The target is the XisI protein from Armatimonadota: MKTVDELREAIRVVFAEWEKLPRLPSHWNVVGVSDTAHDRYTLNHINYKNDRYDSSLLAHLEIRDGKIWILTDNTEEGVATDLVREGVPKSLIVLGFYIPATREAGEFAVA

The starting binder is a nanobody, numbered sequentially along its chain: EVQLVESGGGLVQPGGSLRLSCAASGVTGRILIMGWFRQAPGKGREFVATHERYFQGGRTNYADSVKGRFTISRDNAGNSVYLQMNSLRAEDTAVYYCLFVTRDRGRSGKFYTYWGQGTQVTVSS

Predicted complex (target, then binder):
Amino acid sequence: MKTVDELREAIRVVFAEWEKLPRLPSHWNVVGVSDTAHDRYTLNHINYKNDRYDSSLLAHLEIRDGKIWILTDNTEEGVATDLVREGVPKSLIVLGFYIPATREAGEFAVA
Amino acid sequence: EVQLVESGGGLVQPGGSLRLSCAASGVTGRILIMGWFRQAPGKGREFVATHERYFQGGRTNYADSVKGRFTISRDNAGNSVYLQMNSLRAEDTAVYYCLFVTRDRGRSGKFYTYWGQGTQVTVSS
Repeated sequence: MKTVDELREAIRVVFAEWEKLPRLPSHWNVVGVSDTAHDRYTLNHINYKNDRYDSSLLAHLEIRDGKIWILTDNTEEGVATDLVREGVPKSLIVLGFYIPATREAGEFAVA
Repeated sequence: EVQLVESGGGLVQPGGSLRLSCAASGVTGRILIMGWFRQAPGKGREFVATHERYFQGGRTNYADSVKGRFTISRDNAGNSVYLQMNSLRAEDTAVYYCLFVTRDRGRSGKFYTYWGQGTQVTVSS
């Protein structure tokens, strides 16, 4: 069983690793935004070219009732894979972008 | 060891076309970004195009100066990246470098950047 603080630390570590994605000269980077007061976490891809910014959401996570809810995941491998690598049990991860019936067929928590 | 092997450069007339290739060998991690940069004499290295695999479905980005003329693509295995260059202009003359960004498969999840040696593209009448 993981505490809420341990779940927050797992998210922080996963985001910190994503932020190490090598930055190409004057082009883009990955930025994590964490609101621990409300347990809302976004991972964002920032592009800069021709004096303008453009951003895209890679992932949106929330902690609800002692579990990590993944509400959006636009990564190819899935952010859940990163969380499991950091030691978060699959029973504490909810793939919130699926309906409950789909979650029941999977290996992660339903709710 | 990771090696990036570029090919397809050369001399071409304005309005002509070239196709650059870059093949990666020795990669043990996942290839997340493949791209092309160029460097003209006396200038810094300039972004040309990238394909970013870490998004579902992938994302392709181009410098404004090449949009509509250049196309980045990759093979199905994802170990090779290509740059189709059409409607070439004198200002496209440069050494073209391929770039791969990989993510280690191990427990660290670290990212690494690799650059090719460069291939010369010369657009001249």

Every structure here is computed, and every change in binding is a model's prediction rather than a measurement.

Engagement of the target by the F55M/R103P/T113E variant is predicted to wane. In the starting design, our first template, Phe55 in CDR2 packs against the target's His45, Ser56 and Leu58. In CDR3, Arg103 forms a salt bridge with the target's Asp82, and Thr113 grazes its Pro22. The variant cannot be placed with confidence, so we have no new contacts to read. Losing the ring or the charge pair could be costly, but we cannot tell which mutation matters. The template stays.

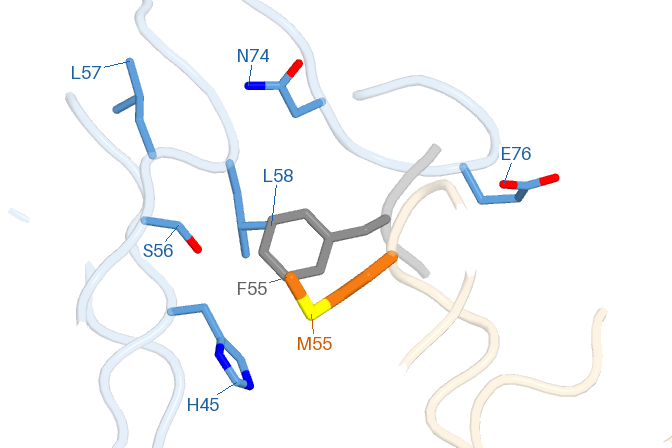
F55M near the target's His45, Ser56 and Leu58, with the old side chain gray, the new one orange and target residues blue. Here and below, any dashes link polar atoms that lie close in one sampled model; the text counts only contacts that most of the models share.

What Q56K produces is tighter predicted binding. Gln56 in CDR2 hydrogen bonds to the backbone of a target loop, at Asn74 and Thr75. Lysine keeps the backbone-to-backbone bond with Asn74, trades the Thr75 bond for one to the backbone of Asp73, and packs against Asn74 and Thr75. That closer fit along the loop plausibly explains the gain, even as the binder's Phe47 leaves the target's His27. This becomes the template.

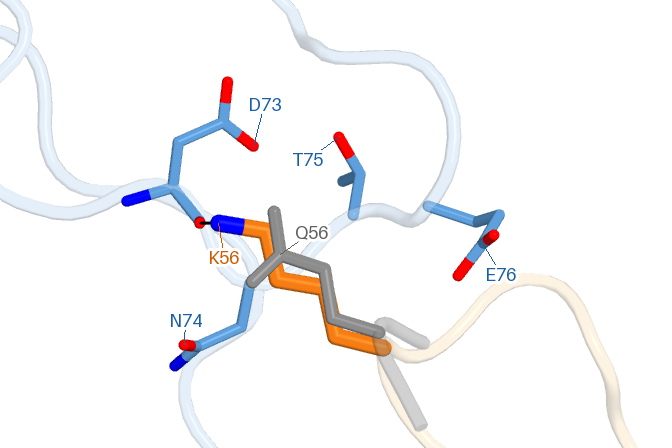
Q56K beside the target's Asp73, Asn74 and Thr75.

With S108A, the modelled hold on the target is about the same. Ser108 in CDR3 only brushes the target's Glu17, and alanine brushes Glu17 and Arg85. Elsewhere, the binder's Glu52 settles against the target's Trp28. The serine hydroxyl seems to have been doing little, and we keep the template.

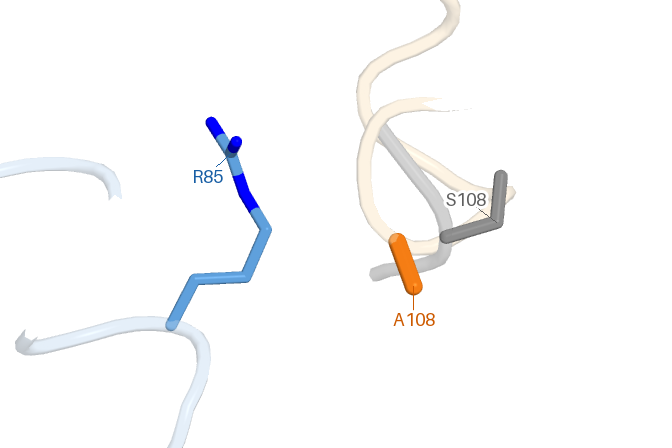
S108A near the target's Arg85.

For R53L/R107G/S108K, the model expects binding to rise. Lys108 reaches what serine could not, packing against the target's Glu17 and forming a salt bridge with Glu86. Position 53 in CDR2 stays in slight contact with the target's Glu76, as does position 107 in CDR3 with Arg85, while the binder's Ile33 loses the target's Leu21. The new charge pair may help, and so may removing an arginine from beside another arginine, but neither is isolated. All three mutations go forward.

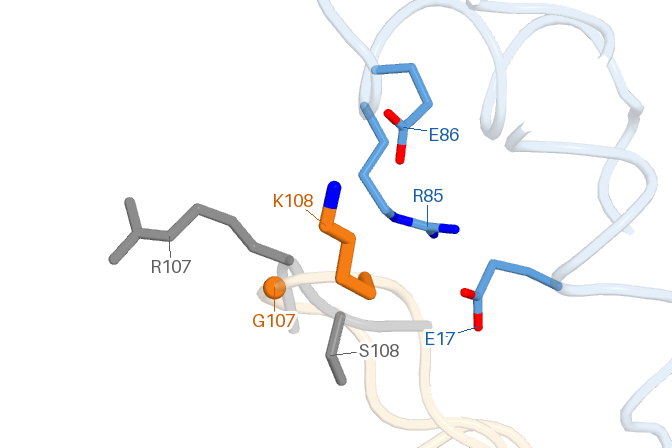
S108K and R107G with the target's Glu17, Arg85 and Glu86.

Predicted engagement by the Y54R/K56T variant falls sharply. Tyr54 in CDR2 sits among the target's Trp18, Leu21, His45 and Leu58, with a hydrogen bond to His45 and a backbone bond to Glu76. Lys56 holds the loop at Asn74. With both replaced, the model finds no reliable placement. A charged arginine would presumably suit that largely hydrophobic pocket poorly, although this variant alone cannot separate the two mutations. Neither is kept.

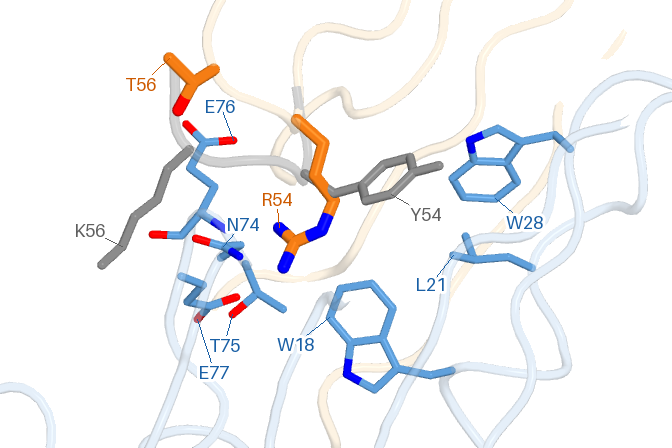
Y54R and K56T with the target's Trp18, Leu21, Asn74 and Glu76.

What Y54F produces is essentially unaltered binding in the model. Phenylalanine loses the hydrogen bond to the target's His45 but keeps the pocket packing and the backbone bond to Glu76. Meanwhile, the target's Lys49 swaps a salt bridge with the binder's Asp64 for contacts with framework residues Phe47 and Asn61. The hydroxyl looks dispensable while the ring remains. The template stands.

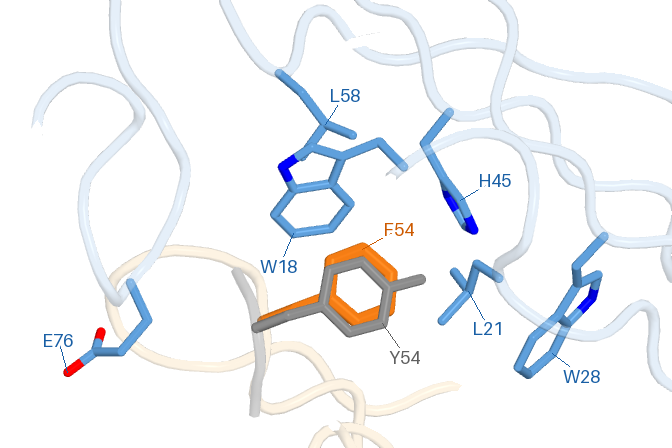
Y54F among the target's Trp18, Leu21, His45 and Leu58.

With E52L/Y54F/G106S, the predicted hold on the target tightens. In CDR2, Glu52 lay against the target's Trp28, and leucine now packs on His45, while Phe54 fills the pocket as before. In CDR3, position 106 goes from no steady contact to a backbone hydrogen bond with the target's Arg85. Since Y54F alone made little difference, the gain probably involves the other mutations, perhaps through replacing a charge beside aromatic rings with a hydrophobic group. This is our new template.

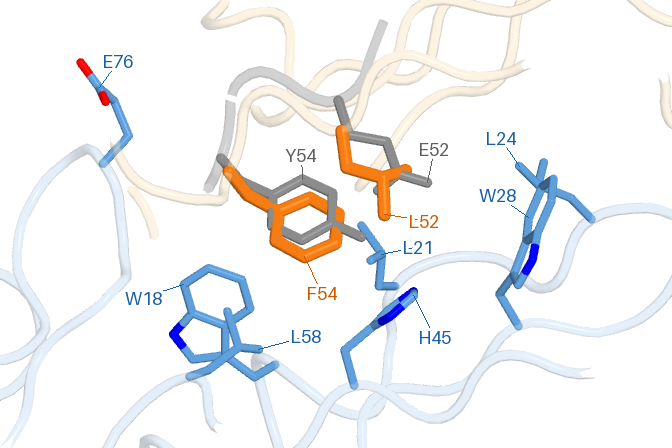
Y54F and E52L with the target's Trp18, Leu21, Trp28 and His45.

For L52R/V101Y/G107A, the model expects binding to fall steeply. Arg52 packs on the target's Trp28 and hydrogen bonds to His45, where leucine simply packed. Tyr101 in CDR3 rests on the target's Pro22, as valine did, and Ala107 remains marginal. But the binder's Phe111 loses Pro22, and its Phe55 loses the target's Ser56. The larger side chains may be crowding those aromatic neighbors out of place. We keep none of these mutations.

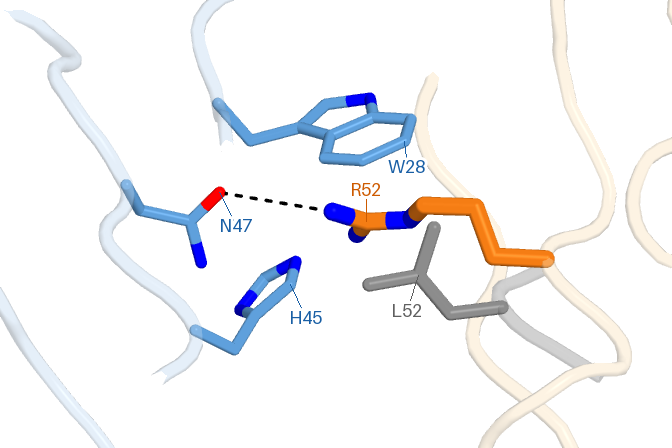
L52R beside the target's Trp28, His45 and Asn47.

Engagement by the G29A/T113L variant is predicted to persist roughly unchanged. Position 29 in CDR1 makes no steady contact as either residue. Leu113 packs against the target's Pro22, which threonine only skimmed. Leucine suits a proline ring chemically, yet the added contact brings no evident benefit, and the template stays.

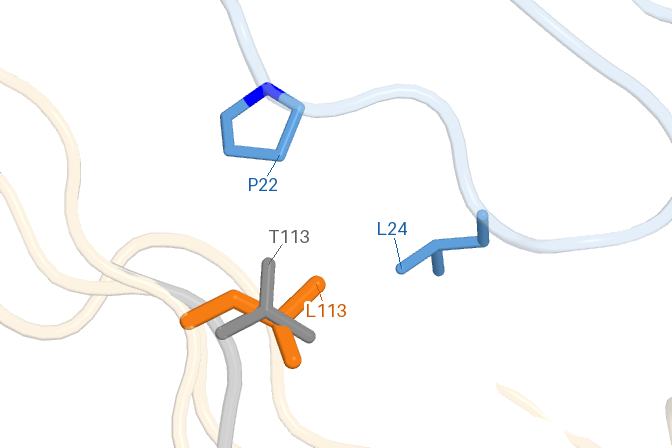
T113L near the target's Pro22 and Leu24.

What T50E/F111Y produces is much the same computed binding. In CDR2, Glu50 hydrogen bonds to the target's Trp28, where threonine packed. In CDR3, Tyr111 retains phenylalanine's packing on the target's Lys20, Leu21 and Pro22, and exchanges packing on Glu17 for a hydrogen bond to its backbone. These look like even trades, with the ring at 111 preserved. The template is unchanged.

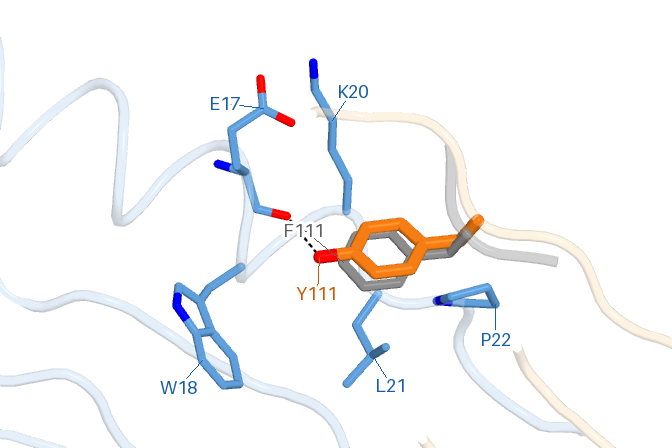
F111Y against the target's Glu17, Lys20, Leu21 and Pro22.

With L32F/L52K/G107E, the modelled hold is about unchanged. Phe32 in CDR1 packs on the target's Trp18 and Leu21, where leucine hardly reached. Lys52 lies on Trp28 and hydrogen bonds to His45, much as arginine did, and Glu107 makes no steady contact. The binder's Phe54 loses His45, and its Ile33 loses the target's Leu24, so gains and losses may cancel. A positive charge at 52 is evidently tolerable in this company, but we keep the template.

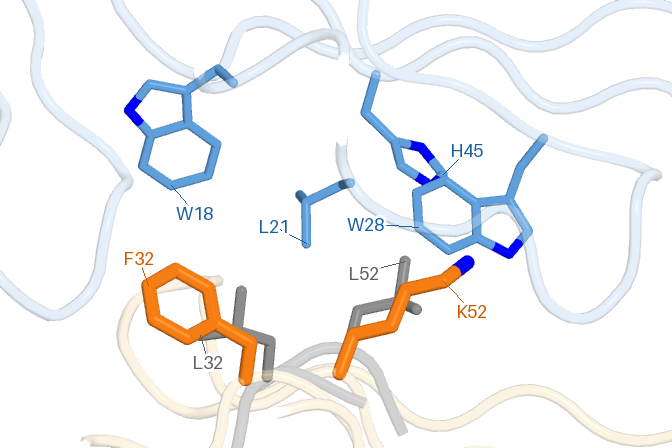
L52K and L32F with the target's Trp18, Leu21, Trp28 and His45.

For F54L/S106G/F111L, the model expects a large drop in binding. Leu54 keeps the target's Trp18 and the backbone bond to Glu76, and touches Trp28, but loses Leu21, His45 and Leu58. Leu111 lets go of the target's Glu17 and Pro22, and Gly106 loses the bond to Arg85. The binder's Leu52, Phe55 and Gly57 shed contacts too. Leucine is hydrophobic, but apparently too small to stand in for these rings, though the mutations are not separated. The template stays.

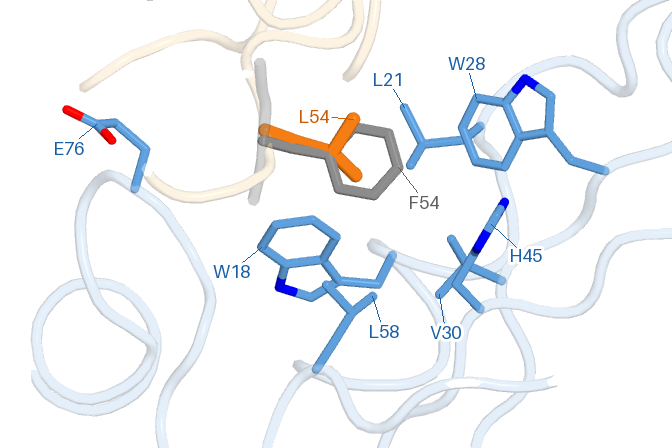
F54L among the target's Trp18, Leu21, Trp28, His45 and Leu58.

Engagement by the L99F/S106N variant is predicted to intensify. Phe99 in CDR3 packs on the target's Leu24, as leucine did, and the binder's framework Trp115 joins it while Ile33 withdraws. The binder's Phe47 shifts from the target's Ser26 to Pro25. Asn106 gives up the bond to Arg85 and makes no steady contact. A better aromatic cover over Leu24 is the likelier explanation, but it is an inference. Both mutations enter the template.

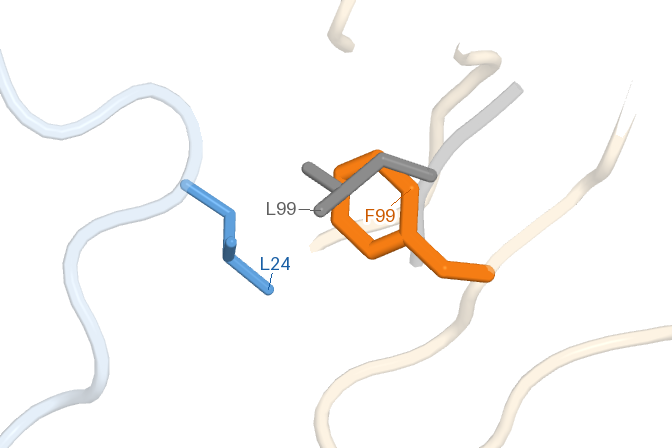
L99F against the target's Leu24.

What T50S/F54A/G107D produces is weaker predicted binding. Ala54 keeps the target's Trp18 and the backbone bond to Glu76, but abandons Leu21, Trp28, His45 and Leu58. Ser50 trades packing on the target's Pro25 for a hydrogen bond to the Leu24 backbone, and Asp107 makes no steady contact. The binder's Arg103 and Phe111 pick up Trp18, but its Phe55, Gly57 and Asp64 lose contacts. The emptied pocket is the natural suspect, and we keep the template.

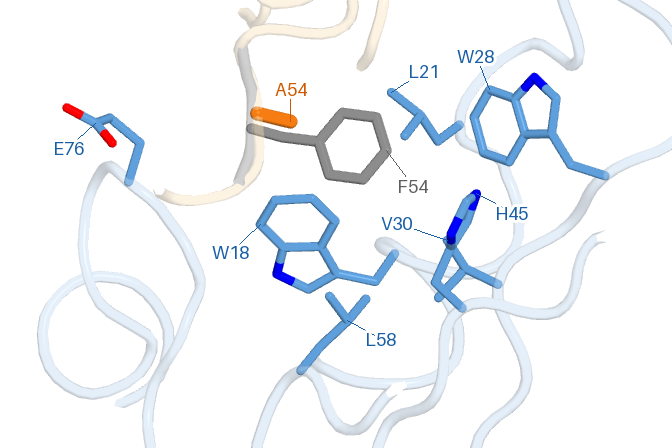
F54A among the target's Trp18, Leu21, Trp28, His45 and Leu58.

With L53A/K56I/K108S, the predicted hold barely changes. Ala53 grazes the target's Glu76, as leucine did. Ile56 loses the bond to Asp73 but keeps the backbone bond to Asn74, and packs on Asn74 and Thr75. Ser108 makes no steady contact, but in this template Lys108 only brushes the target's Glu17 and Arg85, its salt bridge already gone. Neither lysine appears essential here. The template stands.

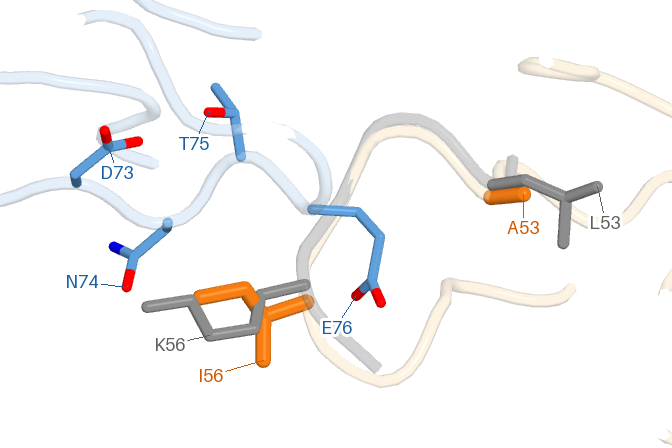
K56I and L53A beside the target's Asp73, Asn74, Thr75 and Glu76.

For K56T, the model expects binding to hold about level. Threonine keeps the backbone bond and packing at the target's Asn74, and replaces the Asp73 bond with bonds to the backbone of Asn74 and Thr75. So fitting this loop seems to matter more than carrying a charge. This also points to Y54R as the cause of the earlier Y54R/K56T loss, although the template has changed since. Lysine stays.

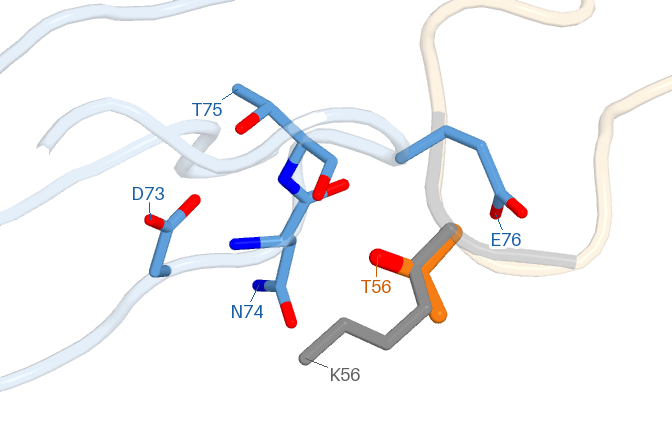
K56T beside the target's Asp73, Asn74 and Thr75.

The best design overall, then, is the template that emerged from L99F/S106N. Relative to the start it carries E52L/R53L/Y54F/Q56K/L99F/G106N/R107G/S108K, and it is predicted to bind far better, with a confidently modelled interface.

Here is its sequence: EVQLVESGGGLVQPGGSLRLSCAASGVTGRILIMGWFRQAPGKGREFVATHLLFFKGGRTNYADSVKGRFTISRDNAGNSVYLQMNSLRAEDTAVYYCFFVTRDRNGKGKFYTYWGQGTQVTVSS

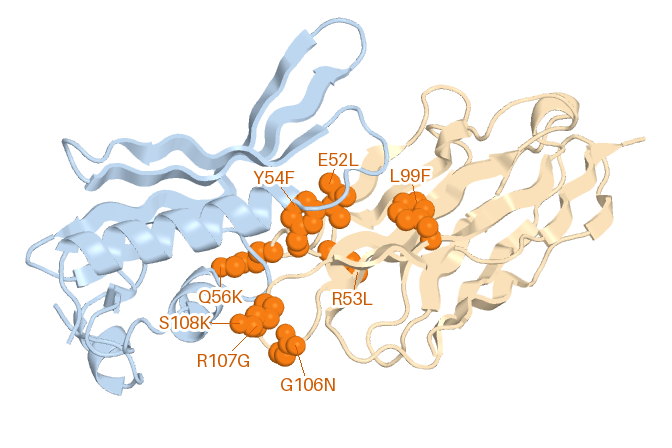
The final complex, with the target pale blue, the binder pale orange and the side chains that differ from the start as orange spheres.

So what does this target want from a binder? Above all, the predictions favor an aromatic ring at binder position 54, phenylalanine or tyrosine, in the pocket formed by the target's Trp18, Leu21, Trp28, His45 and Leu58. The binder's Leu52 and Phe55 flank that ring. Position 56 pairs with the target's backbone at Asn74 and does best with a side chain that also packs there, whether lysine, isoleucine or threonine.

Along the target's stretch from Lys20 to Pro25, the predictions favor hydrophobic cover: a ring at binder position 111, valine at 101 on Pro22, and Phe99 with framework residues Phe37 and Trp115 around Leu24. The best design also retains salt bridges from its Arg103 to the target's Asp82 and from its Asp64 to Lys49, although neither is tested alone. Binder positions 53 and 106 to 108 make little lasting contact and appear more forgiving.

The predictions argue against shrinking or charging position 54, and they counsel caution about giving up the rings at 55 and 111 or enlarging 52 and 101 together. Those warnings all come from combined mutations. And an extra hydrogen bond or contact often brings no predicted gain, so keep the aromatic core seated before adding anything around it.